Scientist: A phenylalanine sits on a helix of our target, TsaB from the Patescibacteria group, the dimerization subunit of the tRNA threonylcarbamoyltransferase complex. Our binder is a nanobody, and both chains are numbered sequentially.

The target is: MNTILFIDTTSNEIIKVGLIINGEEHSVEQNLDKKKAQALLPLIEKILKEKKLKLQDISGIQVNPGPGSFTGIRVGLTIANTLAFLLKVPLNGKPVGEMIDPIY

The starting design is: EVQLVESGGGLVQPGGSLTLSCAASGFDIEYNPMAWYRQAPGKKRELVAGILSEDITNYMDSVKGRFTISRDNAKNSVYLQMNSLRAEDTAVYYCATALYAGGKQYAVWGQGTLVTVSS

Here is the predicted structure of the unmutated complex.
């Protein structure tokens, strides 16, 4: 099973996180709560649990490096680089361990 | 208020050991990927070690076998045990995660703690 996690935080208004499972996209959007800190990992685990999957079942990560919100891009890239590193999976099709820089 | 505070840096001789600590407040580390980065003068910041759980960790190649990342969820703290330190390990070490908070979106970084490995 090929499970790609994708992350798009290029918007100032929404966070988009999803799974591509055997080429089929399943995504969730969440409005940014400007008054509270929001973590991406619980959202990612929620969508994985809905498909009866765990973080270790992810085979690759895709992140939108931009253009878009400067601050949002940095948050998305930080999480995506960290997760790809921890799960030892390709990020944006690059070899394991290679990080993605923002596009401004 | 979301905050990360690093401590435990210092001056140490080659072959020595240090334990870095990262105390987090304003969010639960249990539900966030946590990482240690470092930056030496004139070099790019690099990802040193990361943790999602006790079973999901990773390290950059040059520190594998010498550094151990861990966490204590009850204390909301992340640790980096650094053994067999080398001159090349000299850097400011940062604890990091990524969050959206307070109408601003940012990667959350501590202020850093300096590790100097020198004879």
């Amino acid at each position: 099973m090929n499970t790609i996690l994708f992350i798009d935080t290029t918007s100032n208004e929404i966070i988009k996180v999803g799974l591509i499972i055997n080429g089929e996209e399943h995504s969730v959007e969440q409005n940014l709560d400007k008054k509270k800190a929001q973590a991406l990992l619980p959202l990612i685990e929620k969508i994985l649990k809905e498909k009866k999957l765990k973080l270790q079942d992810i085979s690759g990560i895709q992140v939108n490096p931009g253009p878009g919100s400067f601050t949002g891009i940095r948050v998305g890239l930080t999480i995506a680089n960290t997760l790809a590193f921890l799960l030892k999976v390709p990020l944006n099709g690059k070899p394991v361990g290679e990080m993605i820089d923002p596009i401004y | 208020e979301v905050q990360l505070v690093e401590s435990g840096g210092g001056l140490v001789q080659p072959g020595g050991s240090l334990t870095l600590s990262c105390a987090a407040s304003g969010f639960d580390i249990e539900y966030n990927p946590m990482a240690w980065y470092r930056q030496a003068p004139g070099k790019k910041r690099e990802l040193v070690a990361g943790i999602l759980s006790e079973d999901i960790t990773n390290y950059m190649d040059s520190v594998k076998g010498r550094f151990t990342i861990s966490r204590d969820n009850a204390k909301n703290s992340v640790y980096l045990q650094m053994n067999s330190l080398r001159a090349e390990d000299t850097a400011v070490y940062y604890c990091a995660t990524a969050l959206y908070a307070g109408g601003k979106q940012y990667a959350v970084w501590g202020q850093g703690t300096l590790v100097t490995v020198s004879s």

How does the binder meet that ring?

Colleague: Binder L47 and N58 lie against it, at target F85. Binder P33 and L52 cover nearby helical residues, including L41 and L83, while CDR3 places Y100 among target T9, I15, L32 and V75. All these structures, and the outcomes judged from their interfaces, are computed rather than measured.

Scientist: What is the expected outcome of the first step, Y59F with A107S?

Colleague: Likely comparable to the start, which remains the running best. In CDR3, S107 makes a hydrogen bond to target T78 where alanine simply rests against it. In CDR2, either ring at 59 only grazes target F85. Binder G102 loses its backbone hydrogen bond to target K34.

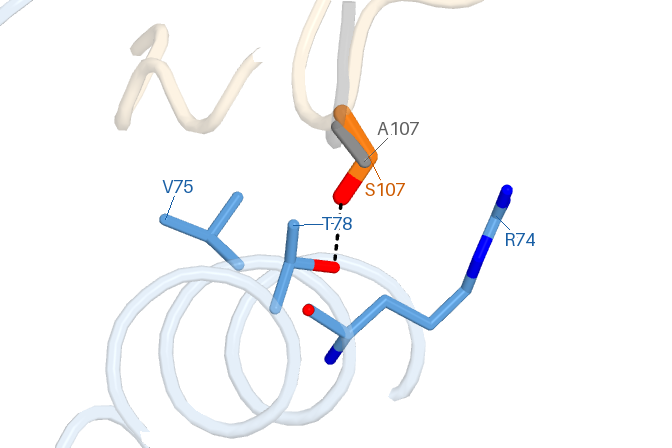
A107S beside target R74, V75 and T78, with the old side chain gray, the new one orange and target residues blue. Only one of the repeated predictions is pictured each time, with dashes for its possible hydrogen bonds; only those that persist from model to model count as bonds in the text.

Scientist: Does N58Y favour binding or disfavour it?

Colleague: It strongly disfavours it, by prediction. This CDR2 asparagine hydrogen-bonds to the backbone of target F85 and lies against F85 and K88. With tyrosine, the binder cannot be placed reliably. A long ring probably cannot reproduce the short amide's bond.

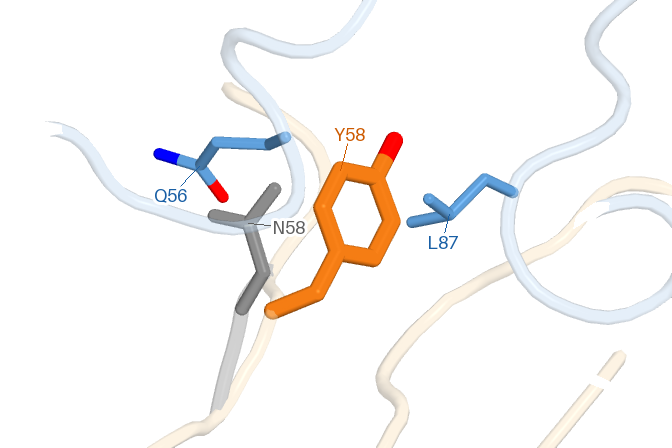
N58Y, with the old binder laid onto the new pose, near target Q56 and L87.

Scientist: Is predicted binding diminished in the Q105L variant?

Colleague: No, it is about the same. This CDR3 side chain keeps target V75 and exchanges T71 for T9 and I15. Binder K44 gains a salt bridge to target D101, but binder P33 and L52 lose some hydrophobic contacts, so the changes may cancel.

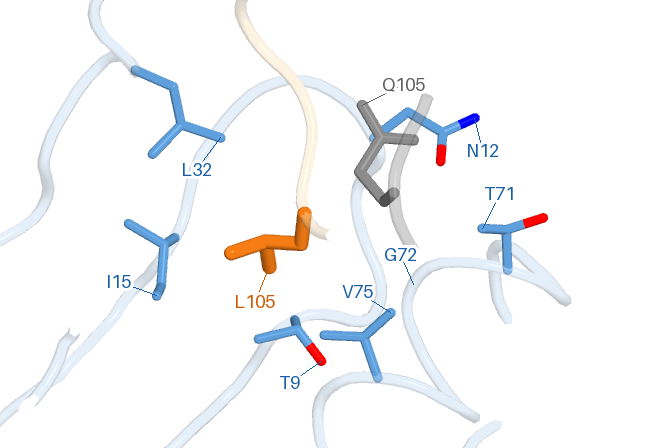
Q105L among target T9, I15, T71 and V75.

Scientist: How should G103R compare with the running best?

Colleague: It is likely comparable. The CDR3 glycine hardly reaches target K34, and arginine brings a positive charge close to that lysine. Like charges repel, but these flexible side chains may have room to avoid a real penalty.

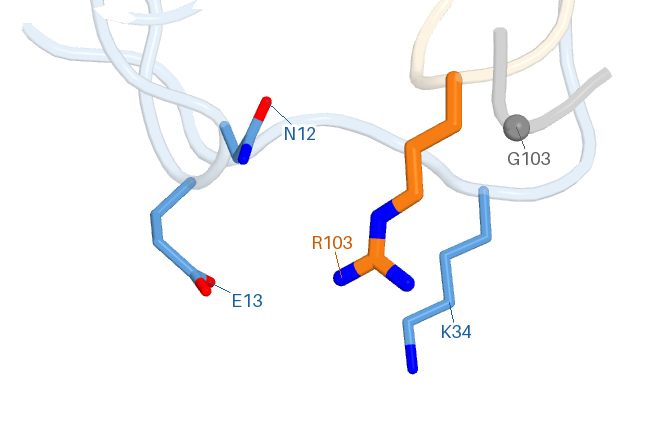
G103R near target N12, E13 and K34.

Scientist: Does A101S help binding or hinder it?

Colleague: Neither, the prediction suggests. Both small side chains rest against A37 in a target loop, and the added hydroxyl finds no partner across the interface. Neighbouring binder L99 and G102 lose their contacts with target A39 and K34, at little apparent cost.

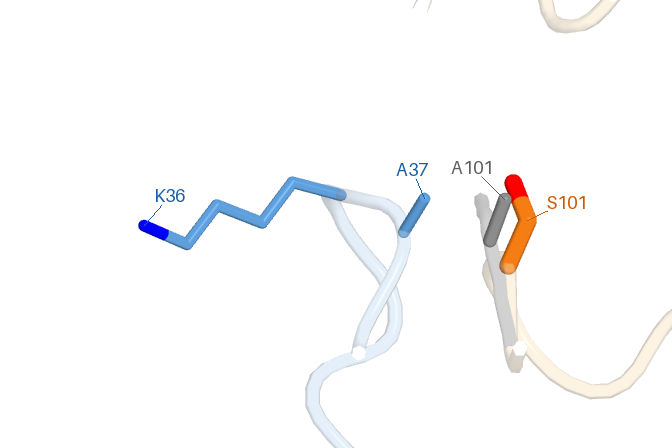
A101S beside target K36 and A37.

Scientist: Is modelled binding diminished with L52D?

Colleague: Yes, greatly. The CDR2 leucine nestles among target L41, L83 and L86, and with aspartate no dependable pose emerges. Burying a carboxylate among leucines would strip away its water without supplying a partner, which is the likely difficulty.

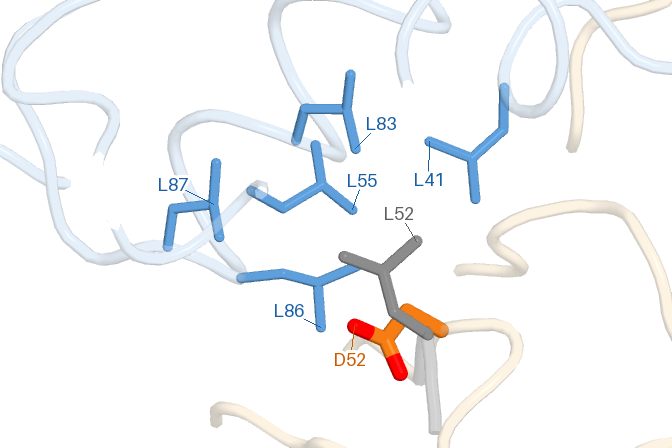
L52D with target L41, L83 and L86.

Scientist: What is expected from Y31F with G50N?

Colleague: Binding is likely much impaired. Binder Y31 only skims target A39, L41 and P42, as binder G50 does F85 and L86. The variant's placement is uncertain. Asparagine might crowd a spot where glycine fits, but this step cannot separate the replacements.

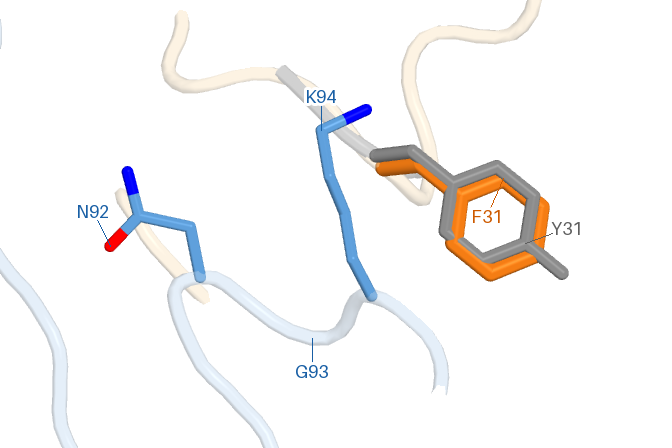
Y31F, with the old binder laid onto the new pose, near target N92, G93 and K94.

Scientist: Does Y31F favour or disfavour binding when paired with A107M?

Colleague: The pair is predicted to disfavour it. In CDR1, F31 settles against target P42, while M107 keeps alanine's contact with target T78. Binder A98 loses T78, though, and binder P33 loses I79. That F31 can occupy a defined pose casts suspicion on G50N in the previous step, without proving it responsible.

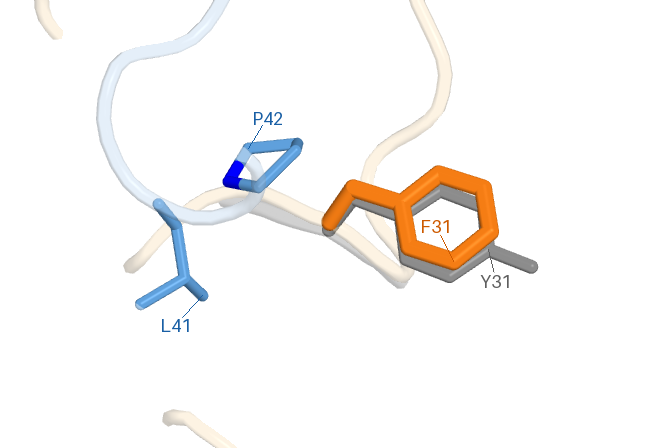
Y31F beside target L41 and P42.

Scientist: Is predicted binding weakened in the N58F variant?

Colleague: Yes, severely, and its pose is unreliable. Phenylalanine has no side-chain group that could replace asparagine's hydrogen bond to the backbone of target F85. Its result resembles tyrosine's, suggesting that the hydroxyl is not the problem there.

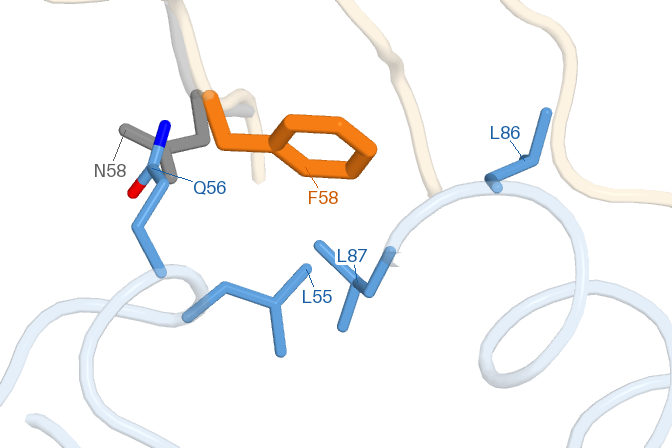
N58F, with the old binder laid onto the new pose, near target L55, Q56, L86 and L87.

Scientist: What is the expected outcome for N58R?

Colleague: Likely far poorer than the running best, with no trustworthy contacts to inspect. Arginine can donate hydrogen bonds, but it is much longer than asparagine and could bring positive charge near target K88. Being polar seems insufficient at this position.

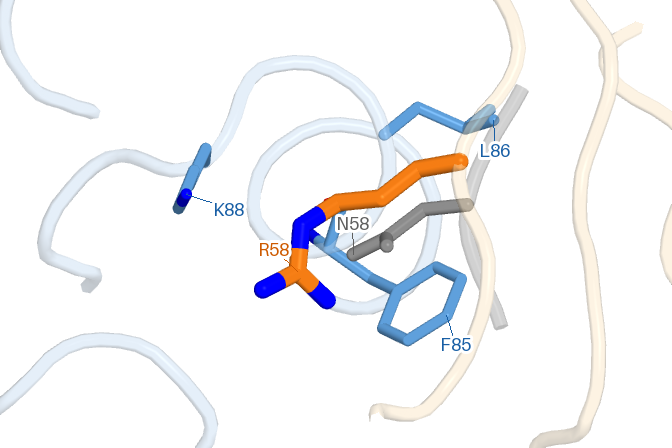
N58R with target F85, L86 and K88.

Scientist: Does Y59F alone favour binding or disfavour it?

Colleague: Neither, as modelled. With or without its hydroxyl, the ring only brushes target F85, which fits a peripheral role. The starting design is still the running best.

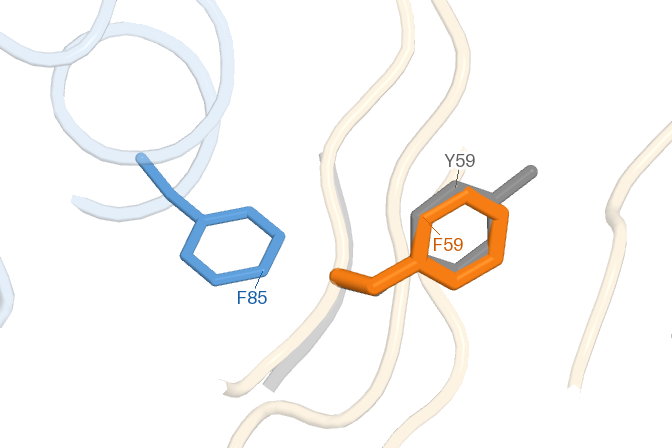
Y59F near target F85.

Scientist: Is computed binding diminished with Q105W?

Colleague: Yes, it is diminished. Glutamine touches target T71 and V75, whereas tryptophan reaches I15, L40, L43, V75 and I79. Binder P33 and L52 lose contacts, but they lose the same ones with Q105L, which is tolerated. The bulkier ring may strain the fit; the contacts alone do not explain the difference.

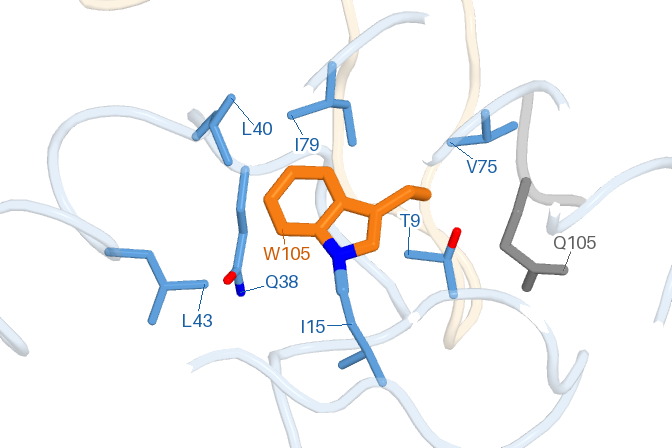
Q105W, with the old binder laid onto the new pose, among target I15, L40, L43, V75 and I79.

Scientist: How is P33I with N58R expected to fare?

Colleague: Binding is likely impaired. The CDR1 proline lies against target L41, I79, T82 and L83, but neither new side chain can be located with confidence. The setback is smaller than for N58R alone, though such uncertain poses say little about whether isoleucine suits that patch.

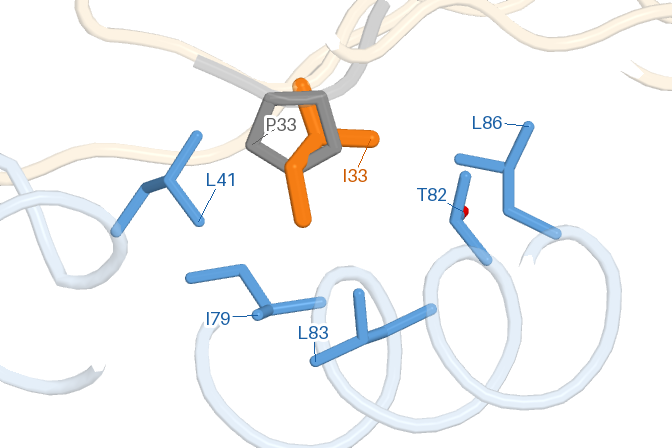
P33I with target L41, I79, T82 and L83.

Scientist: Does Y100F favour binding or disfavour it?

Colleague: It favours it in the prediction, and becomes the running best. The ring gives up its hydrogen bond to target T9 yet stays against T9, I15, L32, G72 and V75, and the backbone bond with target Q38 persists. In this largely nonpolar pocket, burying a hydroxyl may cost more than its hydrogen bond returns.

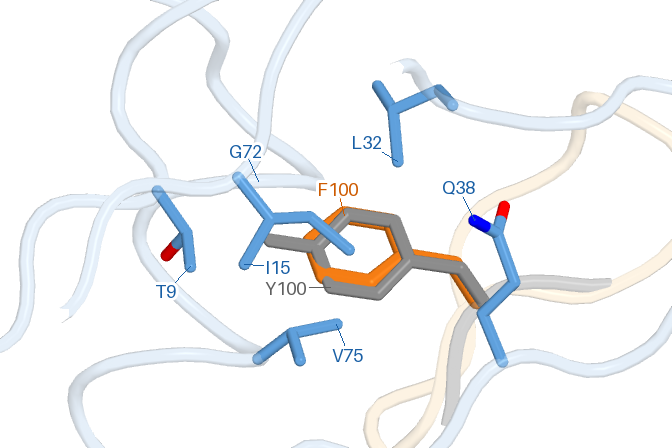
Y100F among target T9, I15, L32, Q38, G72 and V75.

Scientist: With F100 carried forward, does A107D diminish predicted binding?

Colleague: No, it enhances it, and the replacement is kept. In the design it builds on, A107 touches target R74. Aspartate preserves that contact and adds both a salt bridge to R74 and a hydrogen bond to target T78. Serine also bonds to T78 without an evident gain, so charge pairing is a plausible reason, though the backgrounds differ. Binder G103 also gains a backbone bond with target D33.

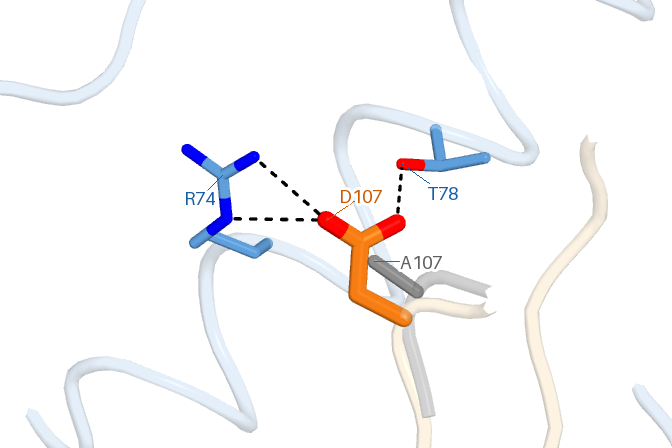
A107D beside target R74 and T78.

Scientist: What is expected of L52M with N58L, against this running best?

Colleague: Binding is likely much impaired, and the pose is unresolved. Leucine is close to asparagine in size but cannot make its hydrogen bond to target F85. Methionine may also fit target L41, L83 and L86 less well than L52 does. Either replacement could contribute.

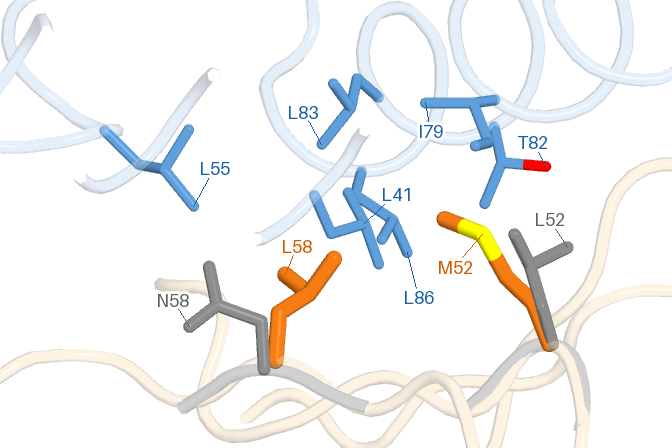
L52M and N58L, with the old binder laid onto the new pose, near target L41, L55, L83 and L86.

Scientist: Do A101L and Q105A together help binding or hinder it?

Colleague: They are predicted to help, and both join the running best. L101 offers target A37 a larger nonpolar side chain than alanine does. A105 still touches target T71 but gives up glutamine's hydrogen bonds to S69 and the backbones of S11 and G72. Binder F100 regains target G72, a contact lost with A107D. CDR3 may settle more easily, but neither replacement can take the credit alone.

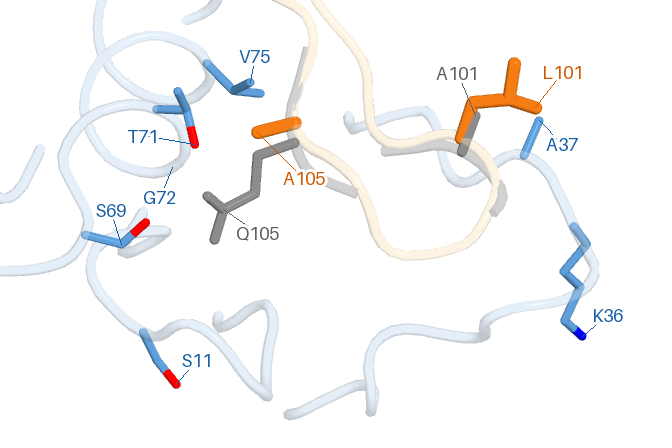
Q105A and A101L with target S11, A37, S69, T71 and G72.

Scientist: Is modelled binding diminished by Y31W with Y106E?

Colleague: Yes, greatly, so the pair is dropped. Either ring at 31 meets target P42, and either residue at 106 scarcely reaches target V75. Elsewhere, binder P33 loses target T82 and L83, and framework Y37 loses target M99. The binder may shift on the helical face, though which replacement would cause that is unclear.

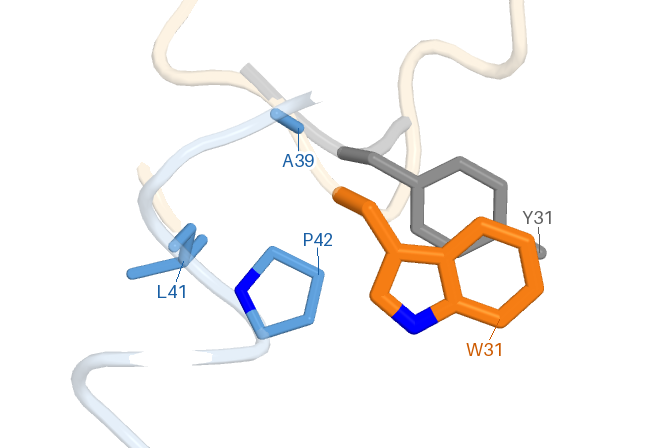
Y31W beside target A39, L41 and P42.

Scientist: Which design comes out best overall?

Colleague: The one carrying Y100F, A101L, Q105A and D107 from A107D, all in CDR3. It is predicted to bind far better than the start, with a confidently modelled interface.

Its sequence is: EVQLVESGGGLVQPGGSLTLSCAASGFDIEYNPMAWYRQAPGKKRELVAGILSEDITNYMDSVKGRFTISRDNAKNSVYLQMNSLRAEDTAVYYCATALFLGGKAYDVWGQGTLVTVSS

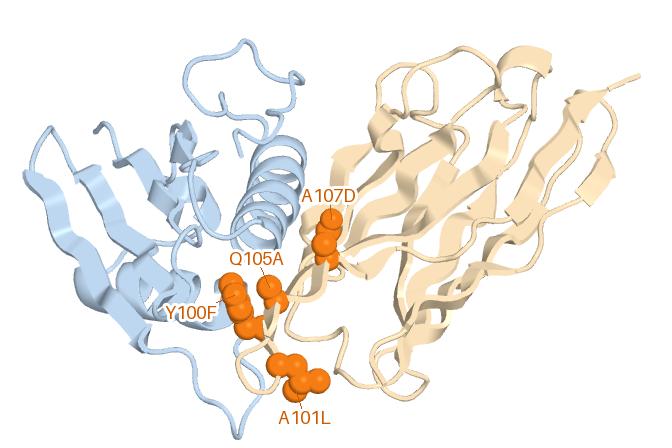
The whole final complex, with the target pale blue, the binder pale orange and side chains that differ from the start as orange spheres.

Scientist: What does this target want from a binder?

Colleague: The predictions favour nonpolar cover for its helices, supplied by binder P33, L47, L52 and A98, with asparagine at 58 bonding to the backbone of target F85. In CDR3 they favour phenylalanine at 100 for the pocket by target I15 and L32, aspartate at 107 for target R74 and T78, and leucine at 101 together with alanine at 105. That loop's backbone also bonds to target D33, K36 and Q38.

They argue against a negative charge at binder 52, aromatic residues or arginine at 58, and tryptophan at 105. The paired replacements involving binder 31, 33, 50 or 106 also fare poorly, as does L52M with N58L, although their individual effects remain uncertain.